# Reviewing a minibinder for UPF0102 protein CMD01_03510

This site on the Bacteroidota protein UPF0102 CMD01_03510 mixes greasy and charged chemistry at close range. Aromatic and aliphatic side chains lie among acidic and basic ones, along strands and a neighbouring helix. A binder must cover the hydrophobic patches without leaving buried polar groups unpaired. All structures and outcomes here are computer predictions, not measurements.

Target sequence: MEKRINIGQKGEDFAIDYLQKNGYTIVERNWRFKKYEIDIIAHKDHQICFIEVKTRAVNTLVQAKNALSTLQEKRILTAANSYLQLHEIDLDPRFDLIAITNHQNSLTLEHIKNAFYPTID

Starting 72-residue binder: QERMTPKEVSEIHTALRERFNAQFDGMSDAQAVEIERAMYALQLLYIDGKDVPAAEVERRRDEIIALLEAAQ

This is the structural model for those sequences.
């Protein structure tokens, strides 16, 4: 009998544990508001970090740093702007990717800080 | 219990976030904004890592629950 594992949920739990061990304070997990979704909001030092988590199989050919499409980046930027304005937050925003790879019942993690920046169109 | 640890308050916040997320589709924009701001006020009580007066946590929790019930 094969155990059923929710890889996405296990990946998010793994990312939360990693962040806390590396000095981040978790502000929100699975923040949803209107059409906005952000996987993790955390802060460390004078930055507020909007973090996307991607859980991937070991055989993917896409490097972690390229896991976000331009459309996904724009969606995250729009959601983060809404969060910052709603709560009048005066911290420097940072946009990260955590890529989690499942290796035969073990997980590895790559944390890409500043995975993208707000751009002038 | 006179004070709560940040972990205890964080667990209350997480549970309320789950309820809010489950009800969101039935809310007006004004209701959703009001609840979101109340959720953030609760989160600020524990973000600095200090124990929090239980009465203050309970008052904010009860306010959020009342807003969620009114939005049903």
């Amino acid at each position: 009998m094969e155990k059923r594992i929710n890889i996405g949920q296990k990946g998010e739990d793994f990312a939360i544990d990693y962040l806390q061990k590396n000095g981040y304070t978790i502000v929100e997990r699975n923040w949803r508001f209107k059409k906005y979704e952000i996987d993790i909001i955390a802060h460390k030092d004078h930055q507020i970090c909007f973090i996307e988590v991607k859980t991937r199989a070991v055989n993917t050919l896409v490097q972690a740093k390229n896991a976000l499409s331009t459309l996904q980046e724009k969606r995250i930027l729009t959601a983060a702007n809404s969060y910052l304005q709603l709560h009048e937050i005066d911290l420097d925003p940072r946009f990260d990717l955590i890529a989690i790879t499942n290796h035969q019942n073990s997980l590895t993690l790559e944390h890409i800080k500043n995975a993208f920046y707000p751009t002038i169109d | 219990q006179e004070r709560m640890t940040p972990k205890e308050v964080s667990e209350i916040h997480t549970a309320l976030r789950e309820r809010f997320n489950a009800q969101f589709d039935g809310m007006s924009d004004a209701q959703a904004v009001e609840i979101e701001r109340a959720m953030y006020a609760l989160q600020l009580l524990y973000i600095d890592g200090k124990d929090v007066p239980a009465a203050e946590v309970e008052r904010r929790r009860d306010e959020i629950i009342a807003l969620l019930e009114a939005a049903q």

The binder presents its first two helices and a following loop to the target's strand region from Thr25 to Phe33, with further contacts at target His43 and around His87. Every change is in the binder, and each mutant is compared with the working design, the best so far, which is initially the starting sequence.

## Tyr40Phe

Tyr40, on the binder's second helix, rests against target His87 and Ile89. Removing its hydroxyl gives a poorer predicted binder, with no reliably placed complex. The tyrosine has no identified hydrogen bond, so its contacts leave the loss unexplained.

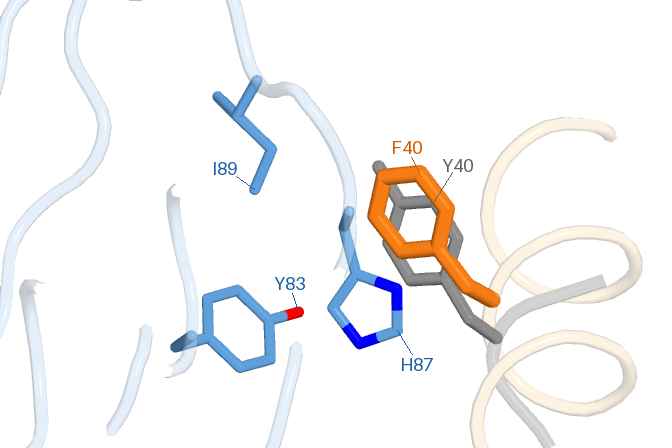
Tyr40Phe near target Tyr83, His87 and Ile89, with the old side chain gray, the new one orange and target residues blue. In every panel, a dashed line is a polar contact in that particular model; some don't hold up in repeat predictions, and the text doesn't count them.

## Arg37Glu

Arg37, also on the second helix, only grazes target Leu86 and His87. The charge reversal scores below the working design, and its pose is uncertain. An acid directly beside the binder's own Glu36 may be unfavorable, though such faint starting contacts offer little evidence.

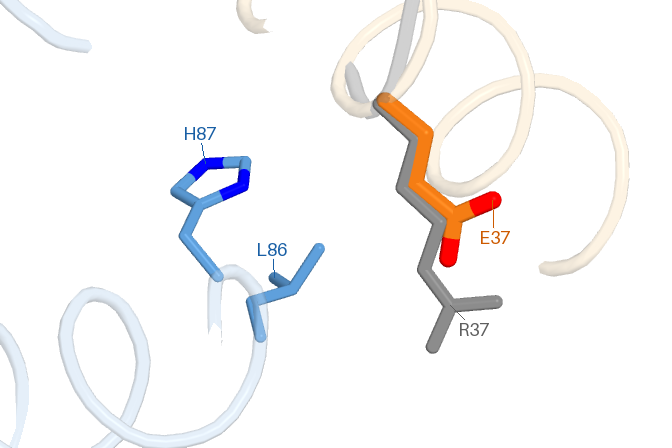
Arg37Glu, laid onto the earlier design's pose, beside target Leu86 and His87.

## Asn21Ser and Val33Ala

Asn21, on the first helix, hydrogen-bonds to the backbone of target Asn30 and leans on Arg32. Val33, on the second, brushes target Phe33 and Leu86. Shrinking both leaves the ranking about level, and neither change is kept.

Ser21 loses the hydrogen bond, while Ala33 stays peripheral. Binder Arg17 gains a bond to the target's Arg32 backbone and binder Asp29 pairs with target Lys34, perhaps offsetting lost packing elsewhere.

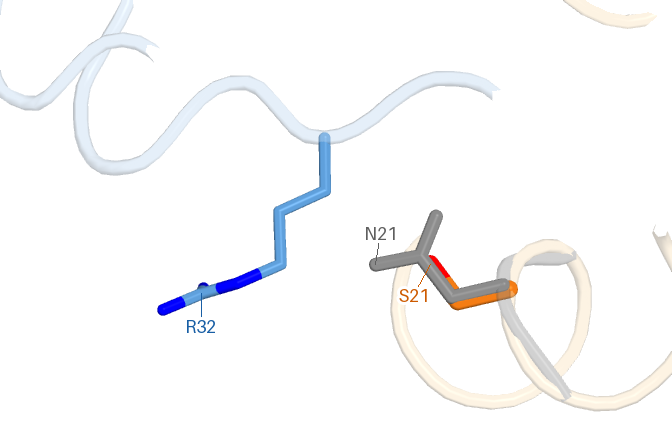
Asn21Ser beside target Arg32, with the old binder laid onto the new pose.

## Glu36Lys

Glu36, on the second helix, hydrogen-bonds to target Trp31 and His87 and fits against Phe33 and Leu86, but lies near the like charge of target Glu28. Lysine here is expected to reduce affinity sharply.

No dependable pose emerges. Lysine cannot accept hydrogen bonds as a carboxylate does, and those bonds probably outweigh any relief from repulsion.

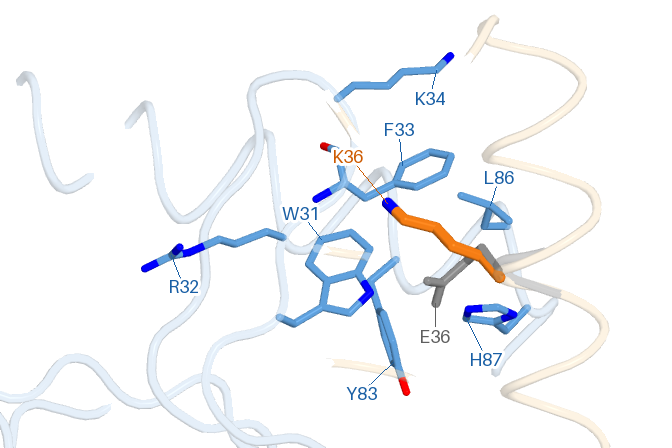
Glu36Lys, laid onto the earlier design's pose, among target Trp31, Arg32, Phe33, Lys34, Tyr83, Leu86 and His87.

## Phe24Trp and Ala32Lys

Phe24, on the first helix, lies against target Phe33 and Lys34, and Ala32, on the second, meets the same phenylalanine. This mutant ranks lower and cannot be placed with confidence. Larger side chains may crowd that ring, or the added lysine may repel target Lys34; the two changes cannot be separated.

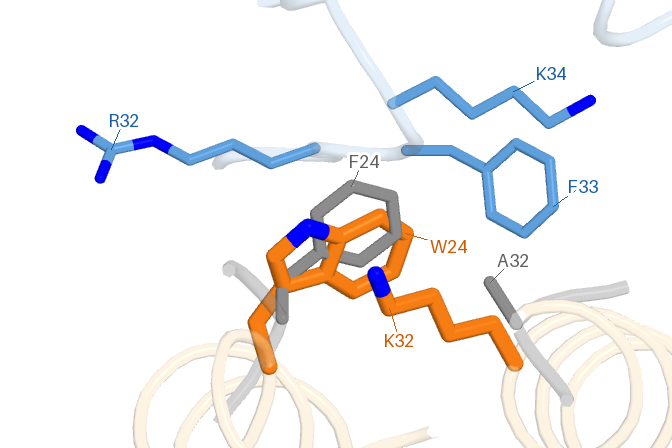
Phe24Trp and Ala32Lys around target Arg32, Phe33 and Lys34.

## Asp29Ser

Asp29, early in the second helix, makes only glancing contact with target Lys34. The serine mutant is expected to be a weaker binder.

Ser29 is similarly marginal, and binder Asn21 loses its backbone bond, although Gln43 gains one. A negative charge near the target's lysine may help even without a steady salt bridge.

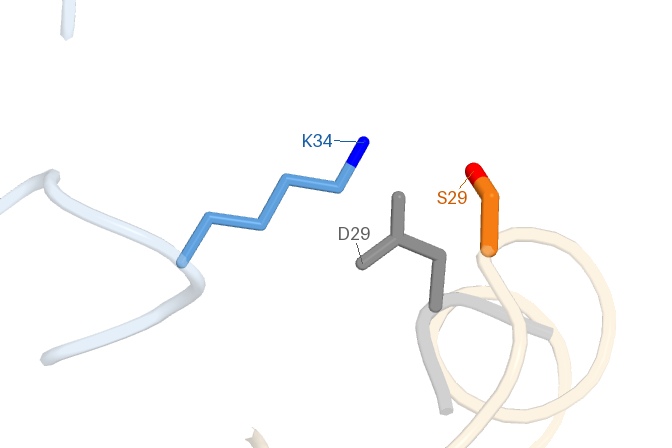
Asp29Ser beside target Lys34.

## Arg37Tyr

An aromatic ring replaces the binder arginine that skims target Leu86 and His87. The mutant scores far below the working design and has no trustworthy pose. Since glutamate also fares poorly, arginine's positive charge or flexible reach may matter more than its sparse contacts suggest.

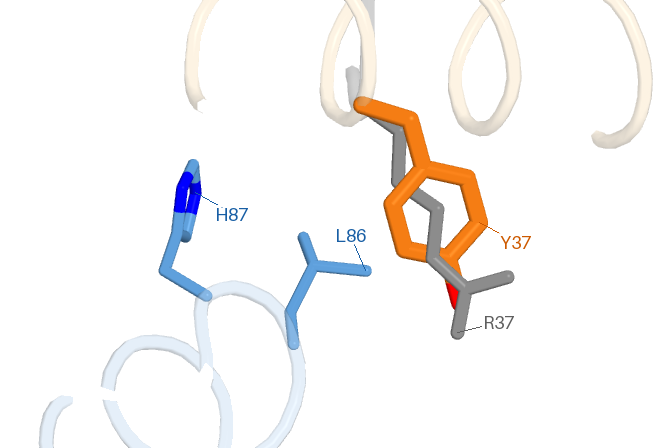
Arg37Tyr beside target Leu86 and His87.

## Arg17Asn and Phe24Trp

Arg17, on the first helix, forms a salt bridge with target Glu28, while Phe24 covers target Phe33 and Lys34. Changing both yields a much poorer predicted binder, with unresolved geometry. Short, neutral asparagine cannot preserve the ion pair, but the bulky tryptophan may share responsibility.

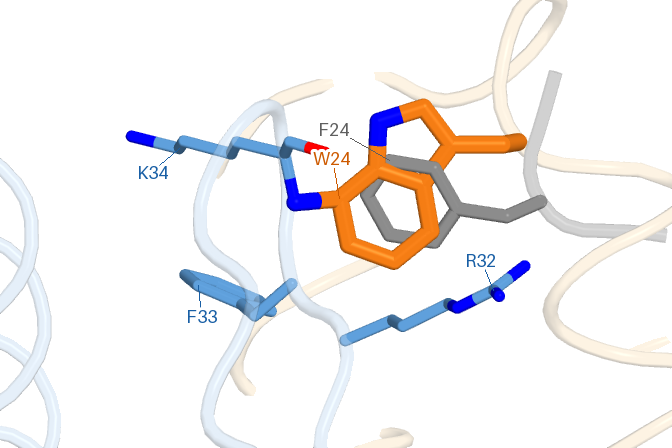
Phe24Trp, from the double mutant, near target Arg32, Phe33 and Lys34.

## Tyr46Ile

Tyr46, at the end of the second helix, scarcely reaches target Val27. With isoleucine, the mutant ranks far higher and becomes the working design.

Ile46 settles against target Thr25. Binder Tyr40 now reaches Val27, Gln43 bonds to the Ile26 backbone, and Phe20 meets target Phe33, although Asn21 loses its backbone bond. A compact, branched side chain probably lets the helix sit more snugly along the strand.

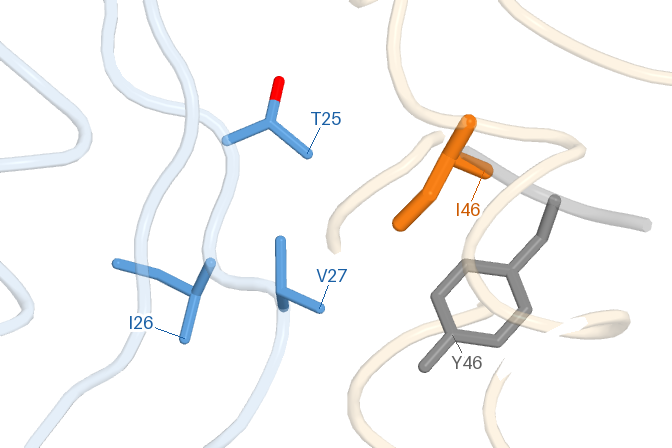
Tyr46Ile beside target Thr25, Ile26 and Val27.

## Asn21Ala and Ile47Leu

Asn21 now only brushes target Asn30 and Arg32. Ile47, in the loop after the second helix, nestles against target His43 and hydrogen-bonds to it through the backbone. The double mutant scores about the same as the working design and is set aside.

Ala21 contacts target Arg32, and Leu47 shifts to Thr25 and Val27. Binder His13 loses its hold on target Glu28, but new contacts with Arg32 and Lys34 may compensate.

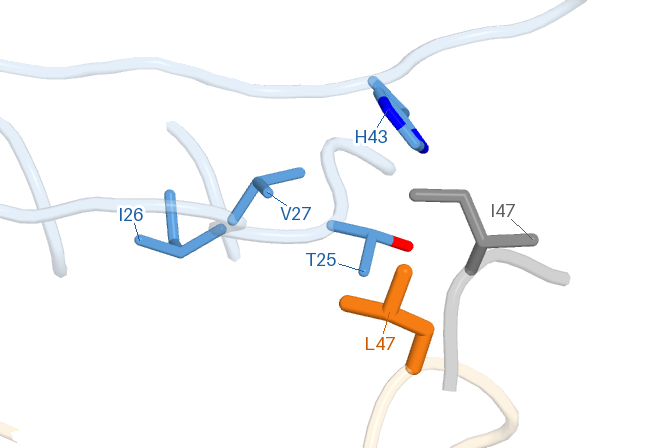
Ile47Leu, from the double mutant, near target Thr25, Ile26, Val27 and His43.

## Arg37Lys and Ile46Tyr

In the working design, Arg37 hydrogen-bonds to the backbone of target Leu86, and Ile46 sits on Thr25. Substituting lysine and restoring tyrosine is expected to reduce affinity greatly.

Both new side chains make only slight contact, and the binder's Tyr40 and Gln43 lose their recently gained interactions. Undoing Tyr46Ile could account for the drop by itself, so the effect of lysine remains open.

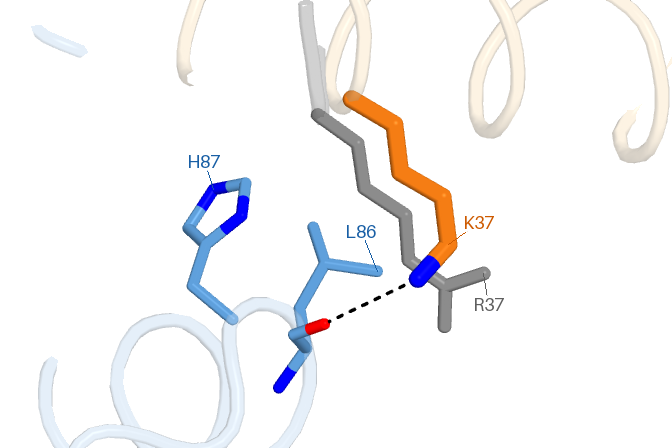
Arg37Lys, from the double mutant, beside target Leu86 and His87.

## Asn21Leu and Gln43Leu

Asn21 lies loosely by target Asn30 and Arg32. Binder Gln43, on the second helix, hydrogen-bonds to the backbone of target Ile26 and Val27. The pair of leucines ranks much lower.

Leu21 hardly engages Arg32, while Leu43 lies against Val27 and Glu28 but has no amide to bond with the strand. Unpaired backbone groups are a plausible cost, alongside the loss of binder His13's contact with Glu28, though neither change is isolated.

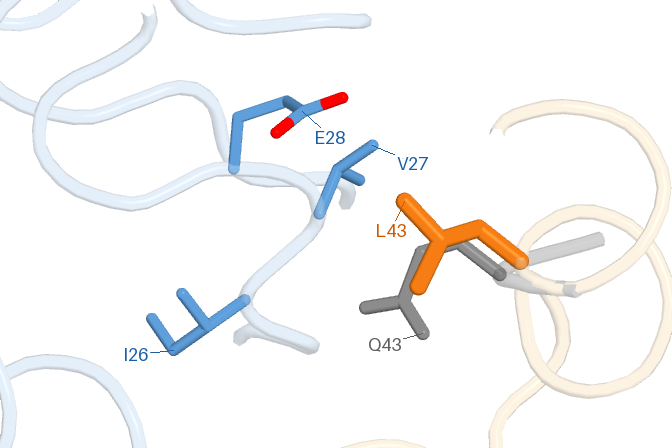
Gln43Leu, from the double mutant, near target Ile26, Val27 and Glu28.

## Val33Leu and Val52Ser

Binder Val33 sits at the fringe of target Phe33 and Leu86, and Val52, in the loop, has no persistent target contact. This mutant is a better predicted binder, and both changes enter the working design.

Neither new residue adds a direct interaction, though binder Asn21 regains its bond to the target's Asn30 backbone. Leucine's helix preference or a more polar loop might help, but the contacts do not single out either change.

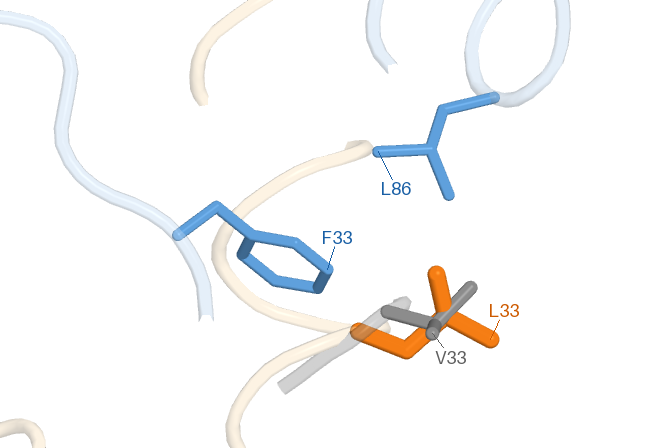
Val33Leu, from the double mutant, beside target Phe33 and Leu86.

## Gly49Leu

Gly49, in the binder's loop, just reaches target Thr25. The leucine mutant is expected to be a far weaker binder.

Leu49 finds no lasting partner, and binder Ser10, His13 and Tyr40 lose contacts along target Ile26 to Glu28. Glycine may permit a backbone turn that leucine strains, disturbing how both helices sit.

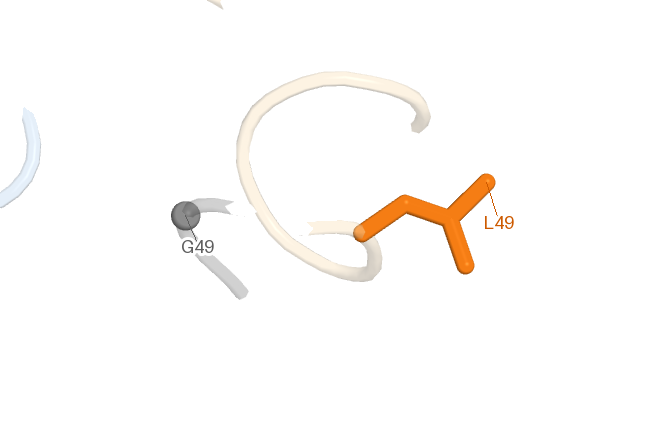
Gly49Leu, with the old binder laid onto the new pose and no target residue close enough to draw.

## Lys7Leu and Ala32Leu

Lys7, early in the first helix, rests on target Gln20, while Ala32 now lies just at the edge of target Phe33. Together the changes score well below the working design, a large loss.

Leu32 engages the phenylalanine, but Leu7 leaves Gln20, and the same strand contacts of binder Ser10, His13 and Tyr40 disappear. Either change might shift the binder, so extra local packing need not improve the whole interface.

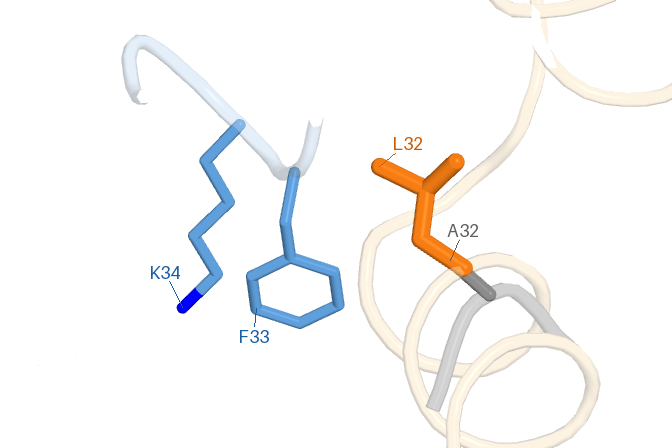
Ala32Leu, from the double mutant, near target Phe33 and Lys34.

## Arg17Tyr and Phe24Val

Arg17 pairs with target Glu28 and lies along Trp31, and Phe24 still covers target Phe33 and Lys34. The mutant ranks far lower, with no convincing binding geometry. Tyrosine removes the charge and valine removes the ring, so lost ion pairing, lost aromatic packing or both could be responsible.

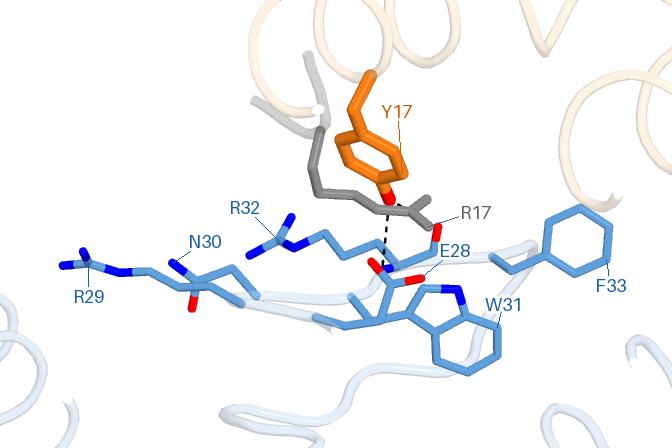
Arg17Tyr, from the double mutant, by target Glu28, Arg29, Asn30, Trp31, Arg32 and Phe33.

## Ile47Leu

This time the binder's Ile47, with its packing and backbone bond to target His43, is changed alone. The result is a much poorer predicted binder.

Leu47 still touches His43 but lacks the hydrogen bond. That bond also vanishes in the neutral mutant containing Asn21Ala, where leucine reaches Thr25 and Val27 instead. The cost of the altered branching thus seems to depend on the surrounding sequence and whether substitute contacts form.

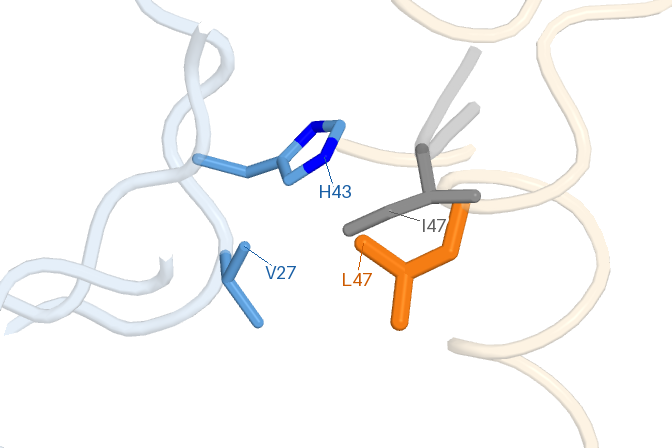
Ile47Leu beside target Val27 and His43.

## Tyr40Gly

Tyr40 now spans target Val27, Tyr83, His87 and Ile89. Deleting its side chain leaves predicted affinity roughly unchanged, and the working design stays.

Gly40 only skims His87. Binder Gln43 trades its strand bonds for one to His87, His13 bonds to the Val27 backbone, and Thr14 meets target Arg29. This rearrangement may compensate for the missing ring. Given the earlier loss with phenylalanine in a different background, no simple size rule fits this position.

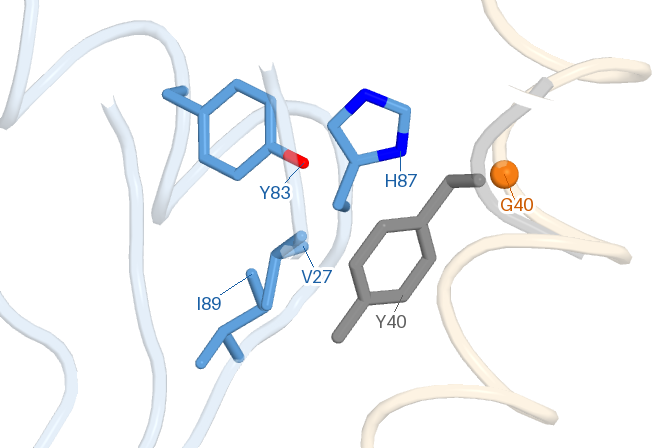
Tyr40Gly among target Val27, Tyr83, His87 and Ile89.

## The resulting design

The best design carries Val33Leu, Tyr46Ile and Val52Ser. It ranks far higher than the start and has a confidently modelled interface.

Final sequence: QERMTPKEVSEIHTALRERFNAQFDGMSDAQALEIERAMYALQLLIIDGKDSPAAEVERRRDEIIALLEAAQ

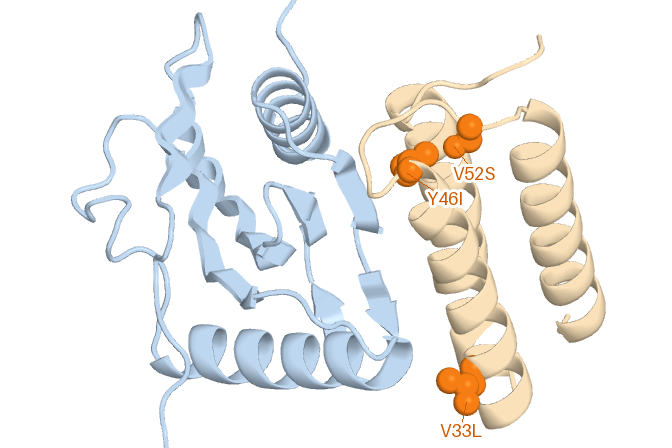
The whole final complex, with the target pale blue, the binder pale orange and the changed side chains as orange spheres.

## What this target wants

Along the target's Thr25 to Val27 strand, the predictions favor compact hydrophobic packing beside polar groups that satisfy the backbone. Binder Ile46 is the clearest gain, with Gln43 and Ser10 supplying hydrogen bonds. In the adjoining loop, they favor Gly49 and Ile47, the latter meeting target His43.

At the aromatic patch, they favor an acceptor, binder Glu36, between target Trp31 and His87, with Arg37 beside it and the acidic Asp29 near target Lys34. Binder Arg17 pairing with target Glu28 and Phe24 covering target Phe33 also look worth keeping, although both are tested only in combination. Leu33 and Ser52 are supported as a pair, while binder positions 21 and 40 tolerate smaller residues in some settings.

The predictions argue against lysine at binder position 36, glutamate or tyrosine at 37, phenylalanine at 40, tyrosine at 46 and leucine at 49. They also caution against adding hydrophobic contact at the expense of hydrogen bonds to the target's strand.